Our target was a DUF4878 domain-containing protein from an unclassified Nitrospinota bacterium, and we began with a helical minibinder of 89 residues.

Target sequence: MKKNLSILLAVLISAFIGCNWSQADLPKEPPEEVVKRFYFLLSQKGKAPAAEARKLISTKFGTIEEDTFMRWTEQYDPDTKIKIMDSSISNKKDAKGNIIARVTVEYSVPSAFGTPFTSKSQTNLILDEKEKRWKIDFMAETKDEESFRKEG

Starting binder: SKLEEIFDMAREAAKLFQKKGAKNLQPFLNIFVHKLAQRLHDMVKKDPKKKEEALKKLKELRKLAEHFDKENREAYEKFLDELEKALNQ

Folding the sequences together gives this model.
């Protein structure tokens, strides 16, 4: 009986090891919640919330220097409206082997002239394997757009 | 000066857009440019003599992108276009 159970466990473990990516390895906080939290922190205004927001940015492909990030986030209008339009996790790794997600964001920035500036954009995220968290990827090369096609 | 602070930020934007991945940065920086444009507009409205100085600085800033990859140059020039619009309102 113990030998049969050990063989079954070895088979199950081998199946999981042979799977390069599984749902059990995904962070509990999904990509769209990281993006929402990033802009929420920017809307709080101040050095401490901005420093927390900066930690949500991946450093894998480069960094935005802290002083630069702080100067730019001081320009964030706290009345900016952020709406998550779509979120997906790619079933393919990017060209550099990263597990990636894409969040489509609609933002609306107040204007002195009455009509807000409204635009849609896509925010890429990568899975940070060390921290086991989604991180916003501002610095990666733009070559991997086909990896986000849902049709696989 | 406060005018020079805006141009320092535009210079920093050039360094960021020069890096690969400008497509990923453009939406982030575009959220901020409208506030910078409003600040620039208000300063020139208060002191119209600053308009000539600002137009000259924007011309210099556009030159920073002459050697960027096409996508990065277009993103930076679009950023600067928003600032220039603020001067002409």
């Amino acid at each position: 009986m113990k030998k049969n159970l050990s063989i079954l466990l070895a088979v199950l473990i081998s199946a999981f090891i042979g799977c390069n990516w599984s749902q059990a390895d995904l962070p509990k906080e999904p990509p769209e919640e990281v993006v929402k939290r990033f802009y929420f922190l920017l809307s709080q205004k101040g050095k401490a919330p901005a420093a927390e927001a900066r930690k949500l940015i991946s450093t894998k492909f480069g960094t935005i220097e802290e002083d630069t990030f702080m100067r730019w986030t001081e320009q964030y209008d706290p009345d900016t409206k952020i709406k998550i339009m779509d979120s997906s996790i790619s079933n393919k790794k990017d060209a550099k082997g990263n597990i990636i997600a894409r969040v489509t964001v609609e933002y609306s920035v107040p204007s002195a002239f009455g009509t807000p500036f409204t635009s849609k954009s896509q925010t890429n995220l990568i899975l940070d394997e060390k921290e086991k968290r989604w991180k916003i990827d501002f610095m990666a090369e733009t070559k991997d757009e086909e990896s986000f096609r849902k049709e696989g | 000066s406060k005018l020079e602070e805006i141009f320092d930020m535009a210079r920093e934007a050039a360094k960021l857009f020069q890096k690969k991945g400008a497509k990923n940065l453009q939406p982030f920086l575009n959220i901020f440019v409208h506030k910078l444009a409003q600040r620039l507009h208000d300063m020139v409205k208060k002191d119209p003599k600053k308009k000539e100085e600002a137009l000259k600085k924007l011309k210099e800033l556009r030159k920073l992108a002459e050697h960027f990859d096409k996508e990065n140059r277009e993103a930076y020039e679009k950023f600067l276009d928003e600032l220039e619009k603020a001067l002409n309102q």

The binder sat mainly on its first two helices. From helix 1, Met9, Glu12 and Ala13 gathered around the target's Arg71 and Trp72. Helix 2 laid Phe28, Ile31 and Phe32 against an aromatic surface that included the target's Phe69, Trp72, Tyr76 and Phe138, then ran on toward the target loop carrying Phe113 and Phe117.

Every structure and binding outcome here came from computation, and none was measured. Each candidate was made from the best design so far, which we'll call the parent, and all edits were in the binder.

## Candidate 1

We start with Lys35Asp/Gln89Tyr. Lys35, on helix 2, had rested against the target's Gln75, and the terminal Gln89 against its Phe113.

The modelled interface deteriorated sharply, and the parent stayed. The candidate could not be placed with confidence, so it had no contacts to interpret. An acid near the target's Asp77 may have been unwelcome, but either edit could have been responsible.

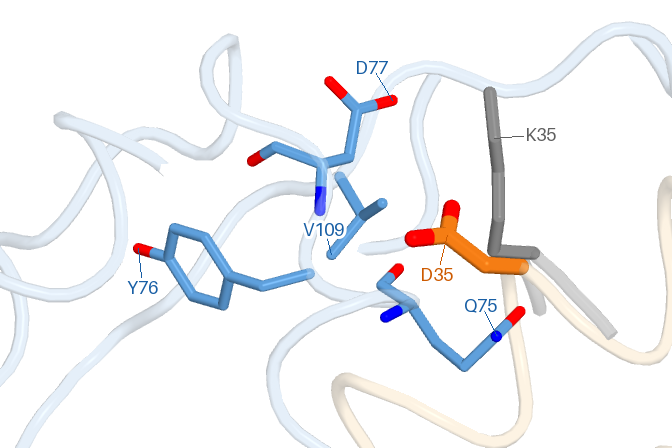
Lys35Asp near the target's Gln75, Tyr76 and Asp77, with the old side chain gray, the new one orange and target residues blue. Here and below, any dashes link polar atoms that lie close in one sampled model; a bond that most other predictions lack is treated as absent in the text.

## Candidate 2

Pro27His/Ile31Met changed helix 2, where Pro27 had touched the target's Ser121 and Ile31 its Tyr39, Tyr76 and Tyr107.

Predicted affinity was essentially unchanged, and the edits were not adopted. His27 still met Ser121, while Met31 kept the target's Tyr39 and Tyr107 but left its Tyr76. This stretch seemed to tolerate some variation.

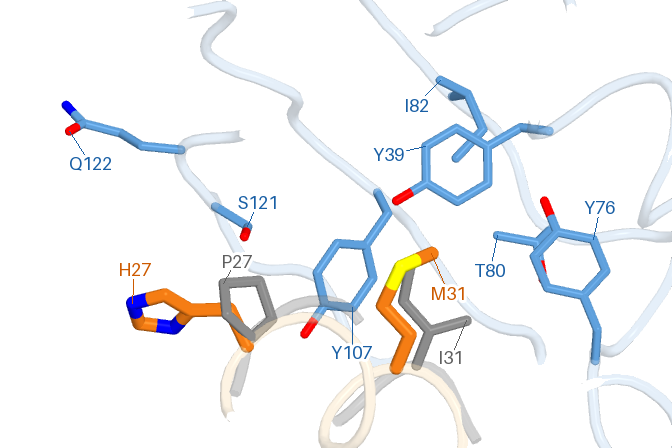
Pro27His/Ile31Met with the target's Tyr39, Tyr76, Tyr107 and Ser121.

## Candidate 3

Next came Leu16Ser/Lys23Thr. Leu16, on helix 1, had only grazed the target's Thr68 and Trp72, while Lys23, on helix 2, lay against its Thr142.

The modelled interaction got weaker, so we kept the parent. Ser16 found no lasting partner, Thr23 just brushed the target's Met139, and the binder shifted. Shorter side chains may have left this edge less supported, though their separate effects are unknown.

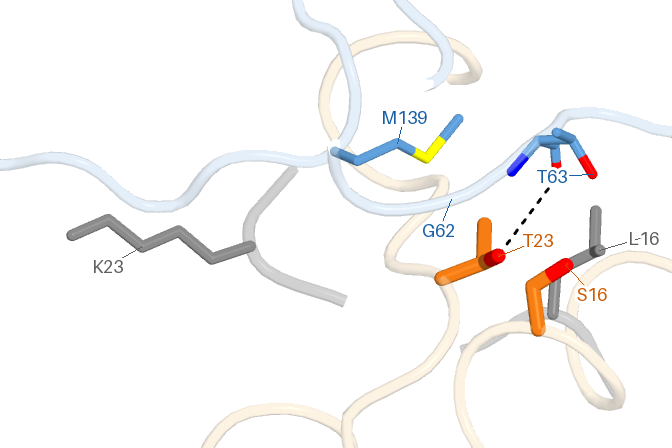
Leu16Ser/Lys23Thr near the target's Gly62, Thr63 and Met139, with the old binder overlaid on the new pose.

## Candidate 4

Lys35Arg exchanged one positive side chain for another at the helix 2 position touching the target's Gln75.

The modelled interface improved greatly, and this became the parent. Arg35 kept that contact and added a hydrogen bond to the Gln75 backbone. The binder also resettled, bringing its Ile6 onto the target's Gln75 and its Glu12 and Leu16 onto Trp72. Arginine's broad guanidinium group is a versatile hydrogen-bond donor, and it probably anchored this new arrangement.

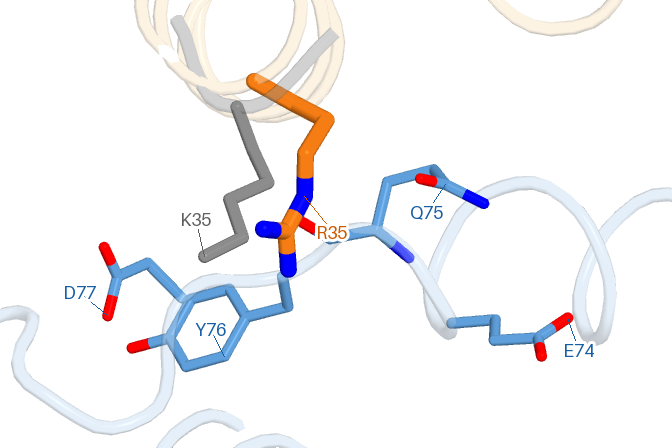
Lys35Arg beside the target's Glu74, Gln75, Tyr76 and Asp77.

## Candidate 5

On that parent came His34Tyr/Tyr76Phe. His34, on helix 2, had touched the target's Asp77 and Val109 and hydrogen-bonded to its Pro110 backbone. The binder's Tyr76, on helix 4, lay against the target's Phe117.

Predicted affinity was higher, and both edits were carried forward with Arg35. Tyr34 preserved the histidine's contacts and also reached Phe117, where Phe76 remained. The binder's Val33 and Phe68 joined them, and Arg35 gained a salt bridge to the target's Asp77. A fuller hydrophobic enclosure of Phe117 plausibly contributed, but neither edit can be credited alone.

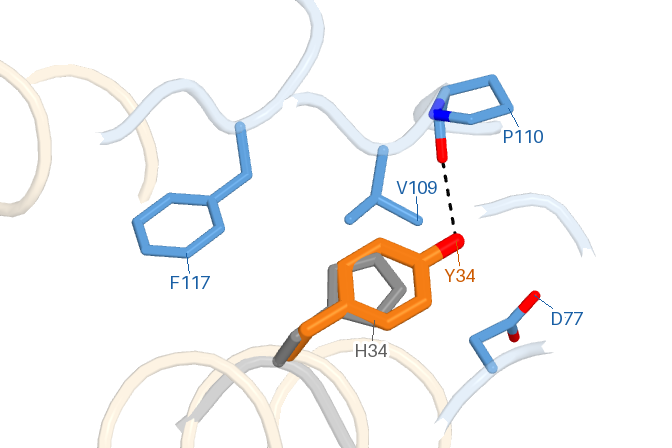
His34Tyr with the target's Asp77, Val109, Pro110 and Phe117.

## Candidate 6

Glu71Trp/Glu82Leu replaced two acids on helix 4. Glu71 had scarcely reached the target's Lys120, whereas Glu82 lay against its Gly114 and Thr115, hydrogen-bonding to the threonine's side chain and backbone.

This pair was expected to hurt badly and was dropped. The binder moved, putting Trp71 on the target's Thr142 and leaving Leu82 without a stable partner. Leucine cannot supply glutamate's side-chain hydrogen bonds, a likely cost, although the bulky tryptophan may also have mattered.

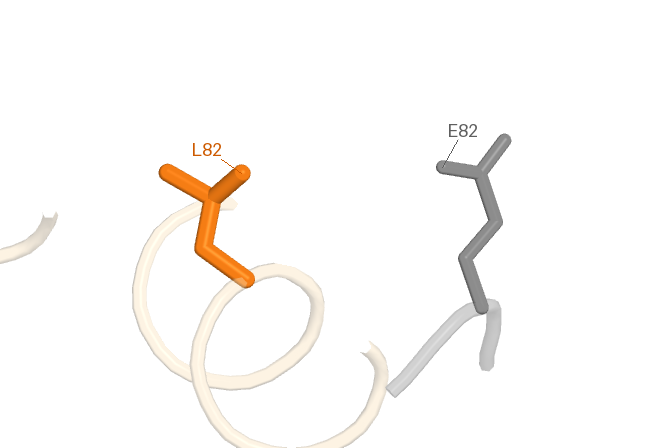
Glu82Leu, with the old binder overlaid on the new pose and no target residue near enough to draw.

## Candidate 7

Phe79Ser removed a helix 4 ring that, in this parent, lay against the target's Phe113 and Phe117.

Predicted affinity was lower, and the parent stood. Ser79 still touched Phe117 but no longer reached Phe113. A small polar side chain was presumably a poor substitute for a ring spanning those hydrophobic residues.

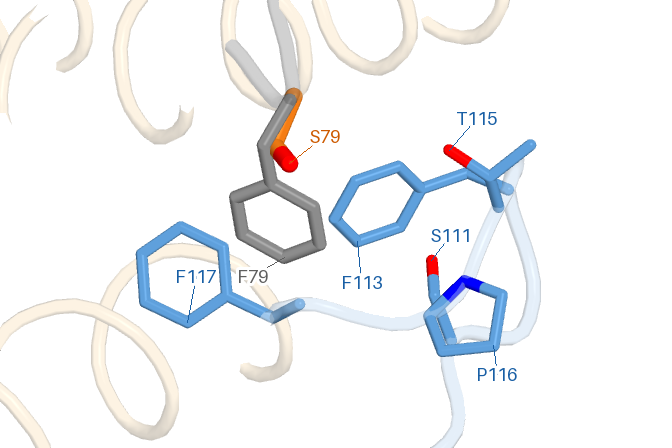
Phe79Ser by the target loop containing Phe113, Thr115 and Phe117.

## Candidate 8

Phe17Leu/Phe79Val replaced that same ring along with one on helix 1, where Phe17 had nestled among the target's Ile64, Trp72, Phe138 and Met139.

The modelled interaction weakened, and neither edit was kept. Val79 retained both of the target's loop phenylalanines, but Leu17 made no consistent contact, and the binder's Glu12 lost its hydrogen bond to Trp72. Smaller hydrophobic groups may have underfilled either site, though the visible loss was at position 17.

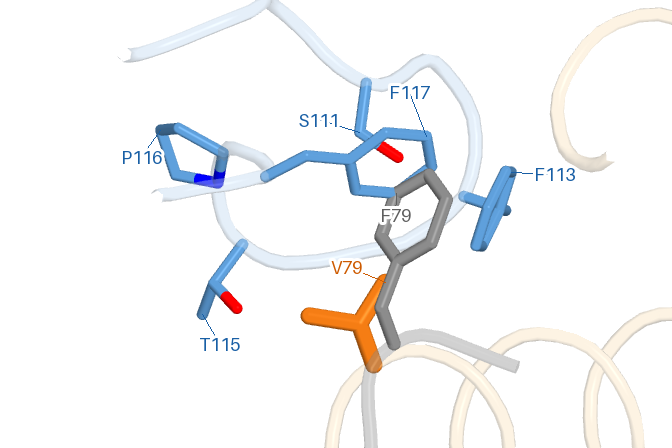
Phe79Val beside the target's Phe113, Pro116 and Phe117.

## Candidate 9

Now consider Glu12Ile, on helix 1. Glu12 had formed a salt bridge with the target's Arg71, and both touched and hydrogen-bonded to its Trp72.

With this edit the modelled interface deteriorated severely, so the parent remained. Ile12 merely leaned on Arg71, and as the binder shifted, its Leu16 and Phe17 left Trp72. The glutamate's polar bonds had probably helped hold helix 1 in place.

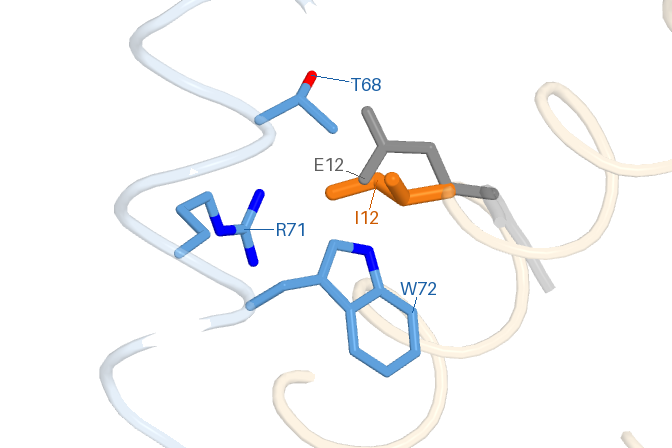
Glu12Ile with the target's Thr68, Arg71 and Trp72.

## Candidate 10

Both edits in Asn72Tyr/Phe79Lys fell on helix 4. Asn72 had hydrogen-bonded to the target's Ser119 and the backbone of its Lys120, while Phe79 spanned its Phe113 and Phe117.

Predicted affinity was far lower, and we set the pair aside. In a shifted pose, Tyr72 touched the target's Lys120 and Ser121 without the old hydrogen bonds. Lys79 kept Phe117 and bonded to the Thr115 backbone but lost Phe113. Disturbing both a polar anchor and an aromatic contact may explain the size of the drop.

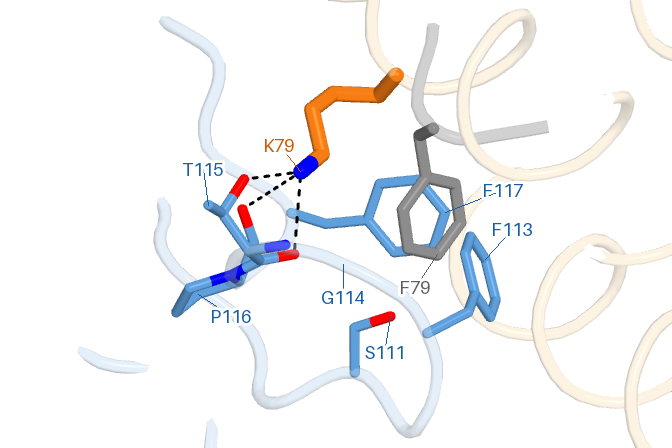
Phe79Lys near the target's Phe113, Thr115 and Phe117.

## Candidate 11

Phe76His/Leu83Lys also changed helix 4, where Phe76 had met the target's Phe117 and Leu83 its Phe113.

The modelled interaction became much weaker, leaving the parent in place. Each new residue kept its predecessor's partner, yet the binder moved and its Phe17 came off the target's Trp72 and Phe138. More polar side chains probably suited the hydrophobic loop less well, and may have unsettled the binder's own packing.

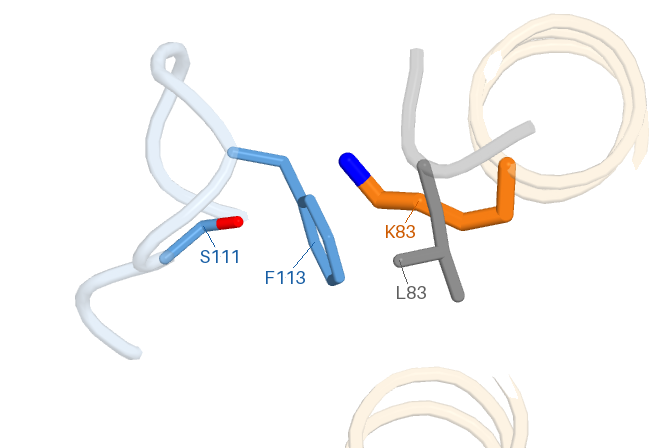
Leu83Lys beside the target's Ser111 and Phe113.

## Candidate 12

His41Tyr enlarged a helix 2 residue that had touched the target's Phe113.

The edit was expected neither to help nor to hurt appreciably, and it was not retained. Tyr41 kept Phe113 and added the target's Ala112. Either ring apparently served here, and the extra contact brought no clear predicted benefit.

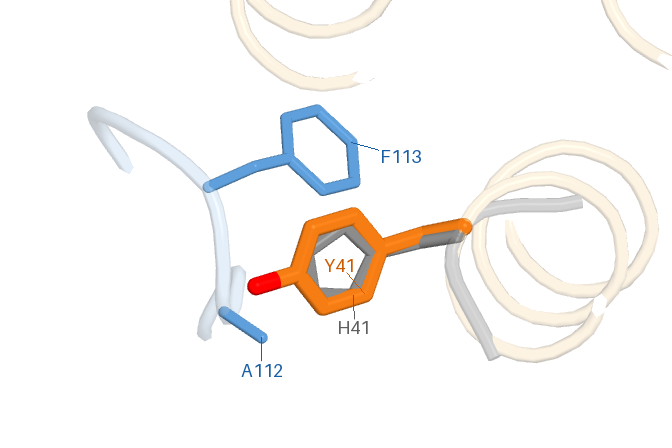
His41Tyr with the target's Ala112 and Phe113.

## Candidate 13

Phe68Leu altered a binder loop residue that had rested on the target's Phe117.

The modelled interface deteriorated greatly, and the parent was kept. Leu68 had no sustained contact with the target, and the binder shifted, taking its Glu12 and Leu16 out of their packing against Trp72. The rearrangement may have been the real cost, but the contacts did not show why leucine provoked it.

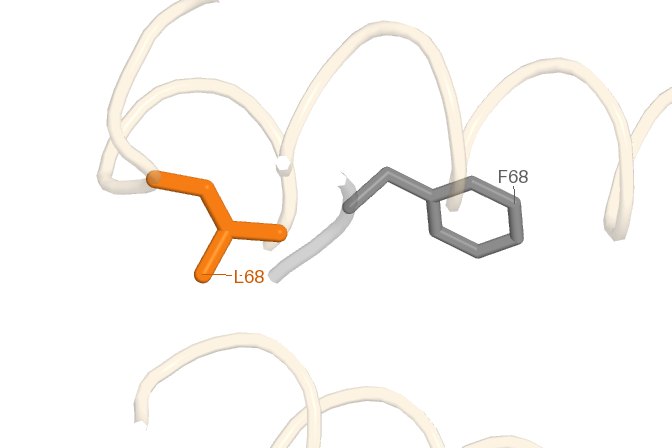
Phe68Leu, with the old binder overlaid on the new pose and no target residue within drawing range.

## Candidate 14

In Tyr34Trp/Asn72Tyr, the old tyrosine had touched the target's Asp77, Val109 and Phe117 and bonded to its Pro110 backbone. The asparagine had bonded to the target's Ser119 and Lys120.

Together these were expected to hurt, so neither went forward. Trp34 reproduced the tyrosine's contacts, but Tyr72 again lacked the asparagine's hydrogen bonds, and Arg35 lost its salt bridge to Asp77. Position 72 was a reasonable suspect, though tryptophan's bulk could also have disturbed the neighbouring arginine.

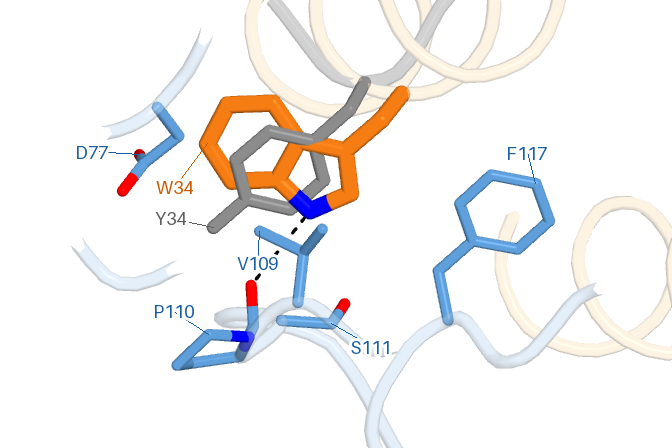
Tyr34Trp among the target's Asp77, Val109, Pro110 and Phe117.

## Candidate 15

Phe68Val returned to the binder loop residue resting on the target's Phe117.

This time predicted affinity hardly moved, and the parent stayed. Val68 lost the contact just as leucine had, but the binder held its pose. Touching Phe117 from here therefore seemed dispensable, and the contacts left the difference between valine and leucine unexplained.

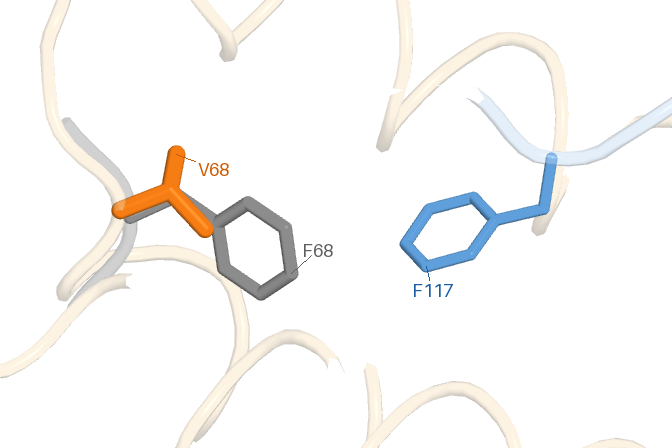
Phe68Val near the target's Phe117.

## Candidate 16

Glu12Gly removed the helix 1 side chain that had bonded to the target's Arg71 and Trp72.

A much weaker modelled interaction followed, and the edit was discarded. Gly12 held no reliable contact, the binder shifted, and its Phe17 left the target's Trp72 and Phe138. Glycine can destabilize a helix, but since isoleucine had fared similarly, the missing carboxylate was the likelier common cause.

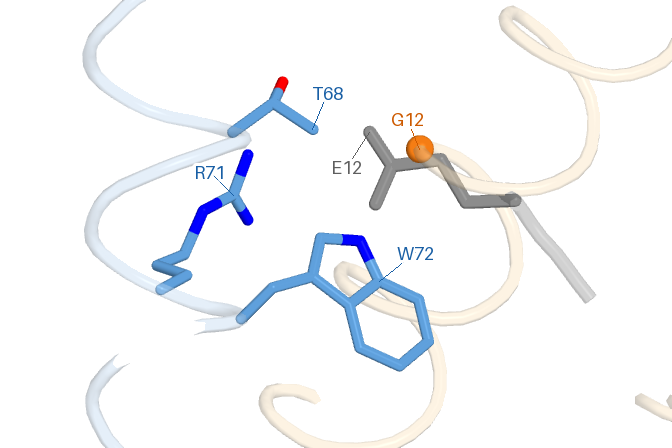
Glu12Gly beside the target's Thr68, Arg71 and Trp72.

## Candidate 17

Phe32Ile/Phe79His replaced Phe32, which had lain against the target's Trp72 and Gln75 from helix 2, and Phe79, the partner of its Phe113 and Phe117.

Predicted affinity came out lower, and the parent stood. Ile32 kept Trp72 but lost Gln75, His79 retained both partners, and the binder's Glu12 came away from Trp72. Reduced hydrophobic coverage at either site could account for the result.

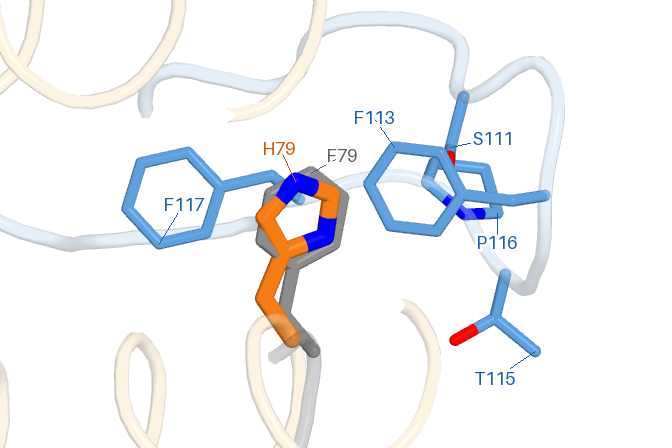
Phe79His with the target's Phe113, Thr115 and Phe117.

## The resulting design

The best design overall was candidate 5, carrying His34Tyr/Lys35Arg/Tyr76Phe. Its modelled interface was confidently placed and greatly improved over the start.

Final binder: SKLEEIFDMAREAAKLFQKKGAKNLQPFLNIFVYRLAQRLHDMVKKDPKKKEEALKKLKELRKLAEHFDKENREAFEKFLDELEKALNQ

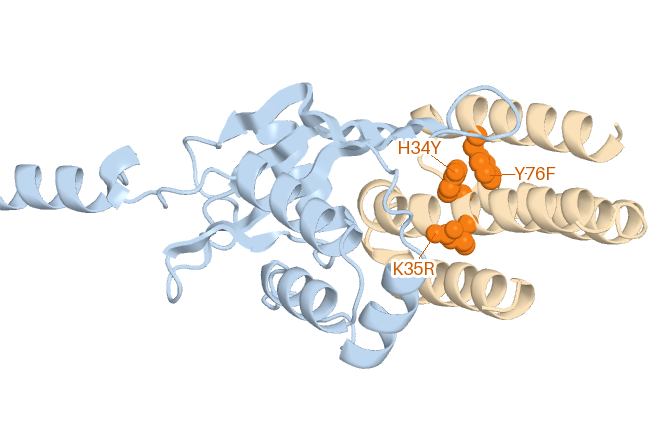
The whole final complex, with the target pale blue, the binder pale orange and the side chains that differ from the start as orange spheres.

So what did this target want? The predictions favored a binder that covered two hydrophobic patches and secured them with polar bonds. Around the target's Trp72 and Phe138, the binder's Phe17, Phe28 and Phe32 supplied the rings. The best-supported polar choices were glutamate at binder position 12, facing the target's Arg71 and Trp72, and arginine at 35, reaching its Gln75 backbone and Asp77.

Around the target's Phe113 and Phe117, the predictions favored phenylalanine at binder position 79, with Tyr34, Phe76 and Leu83 alongside. They also leaned toward keeping the hydrogen-bonding Asn72 and Glu82. Apart from position 79, those preferences rested on paired edits.

The changes to avoid, by these predictions, were removing the acid at binder position 12, putting small or polar residues against the target's aromatic patches, and placing leucine at 68, although valine was tolerated there. Positions 27, 31 and 41 showed some freedom. Every large predicted loss from the best design came with a shift in pose, so new contacts deserve to be weighed against what the binder gives up elsewhere.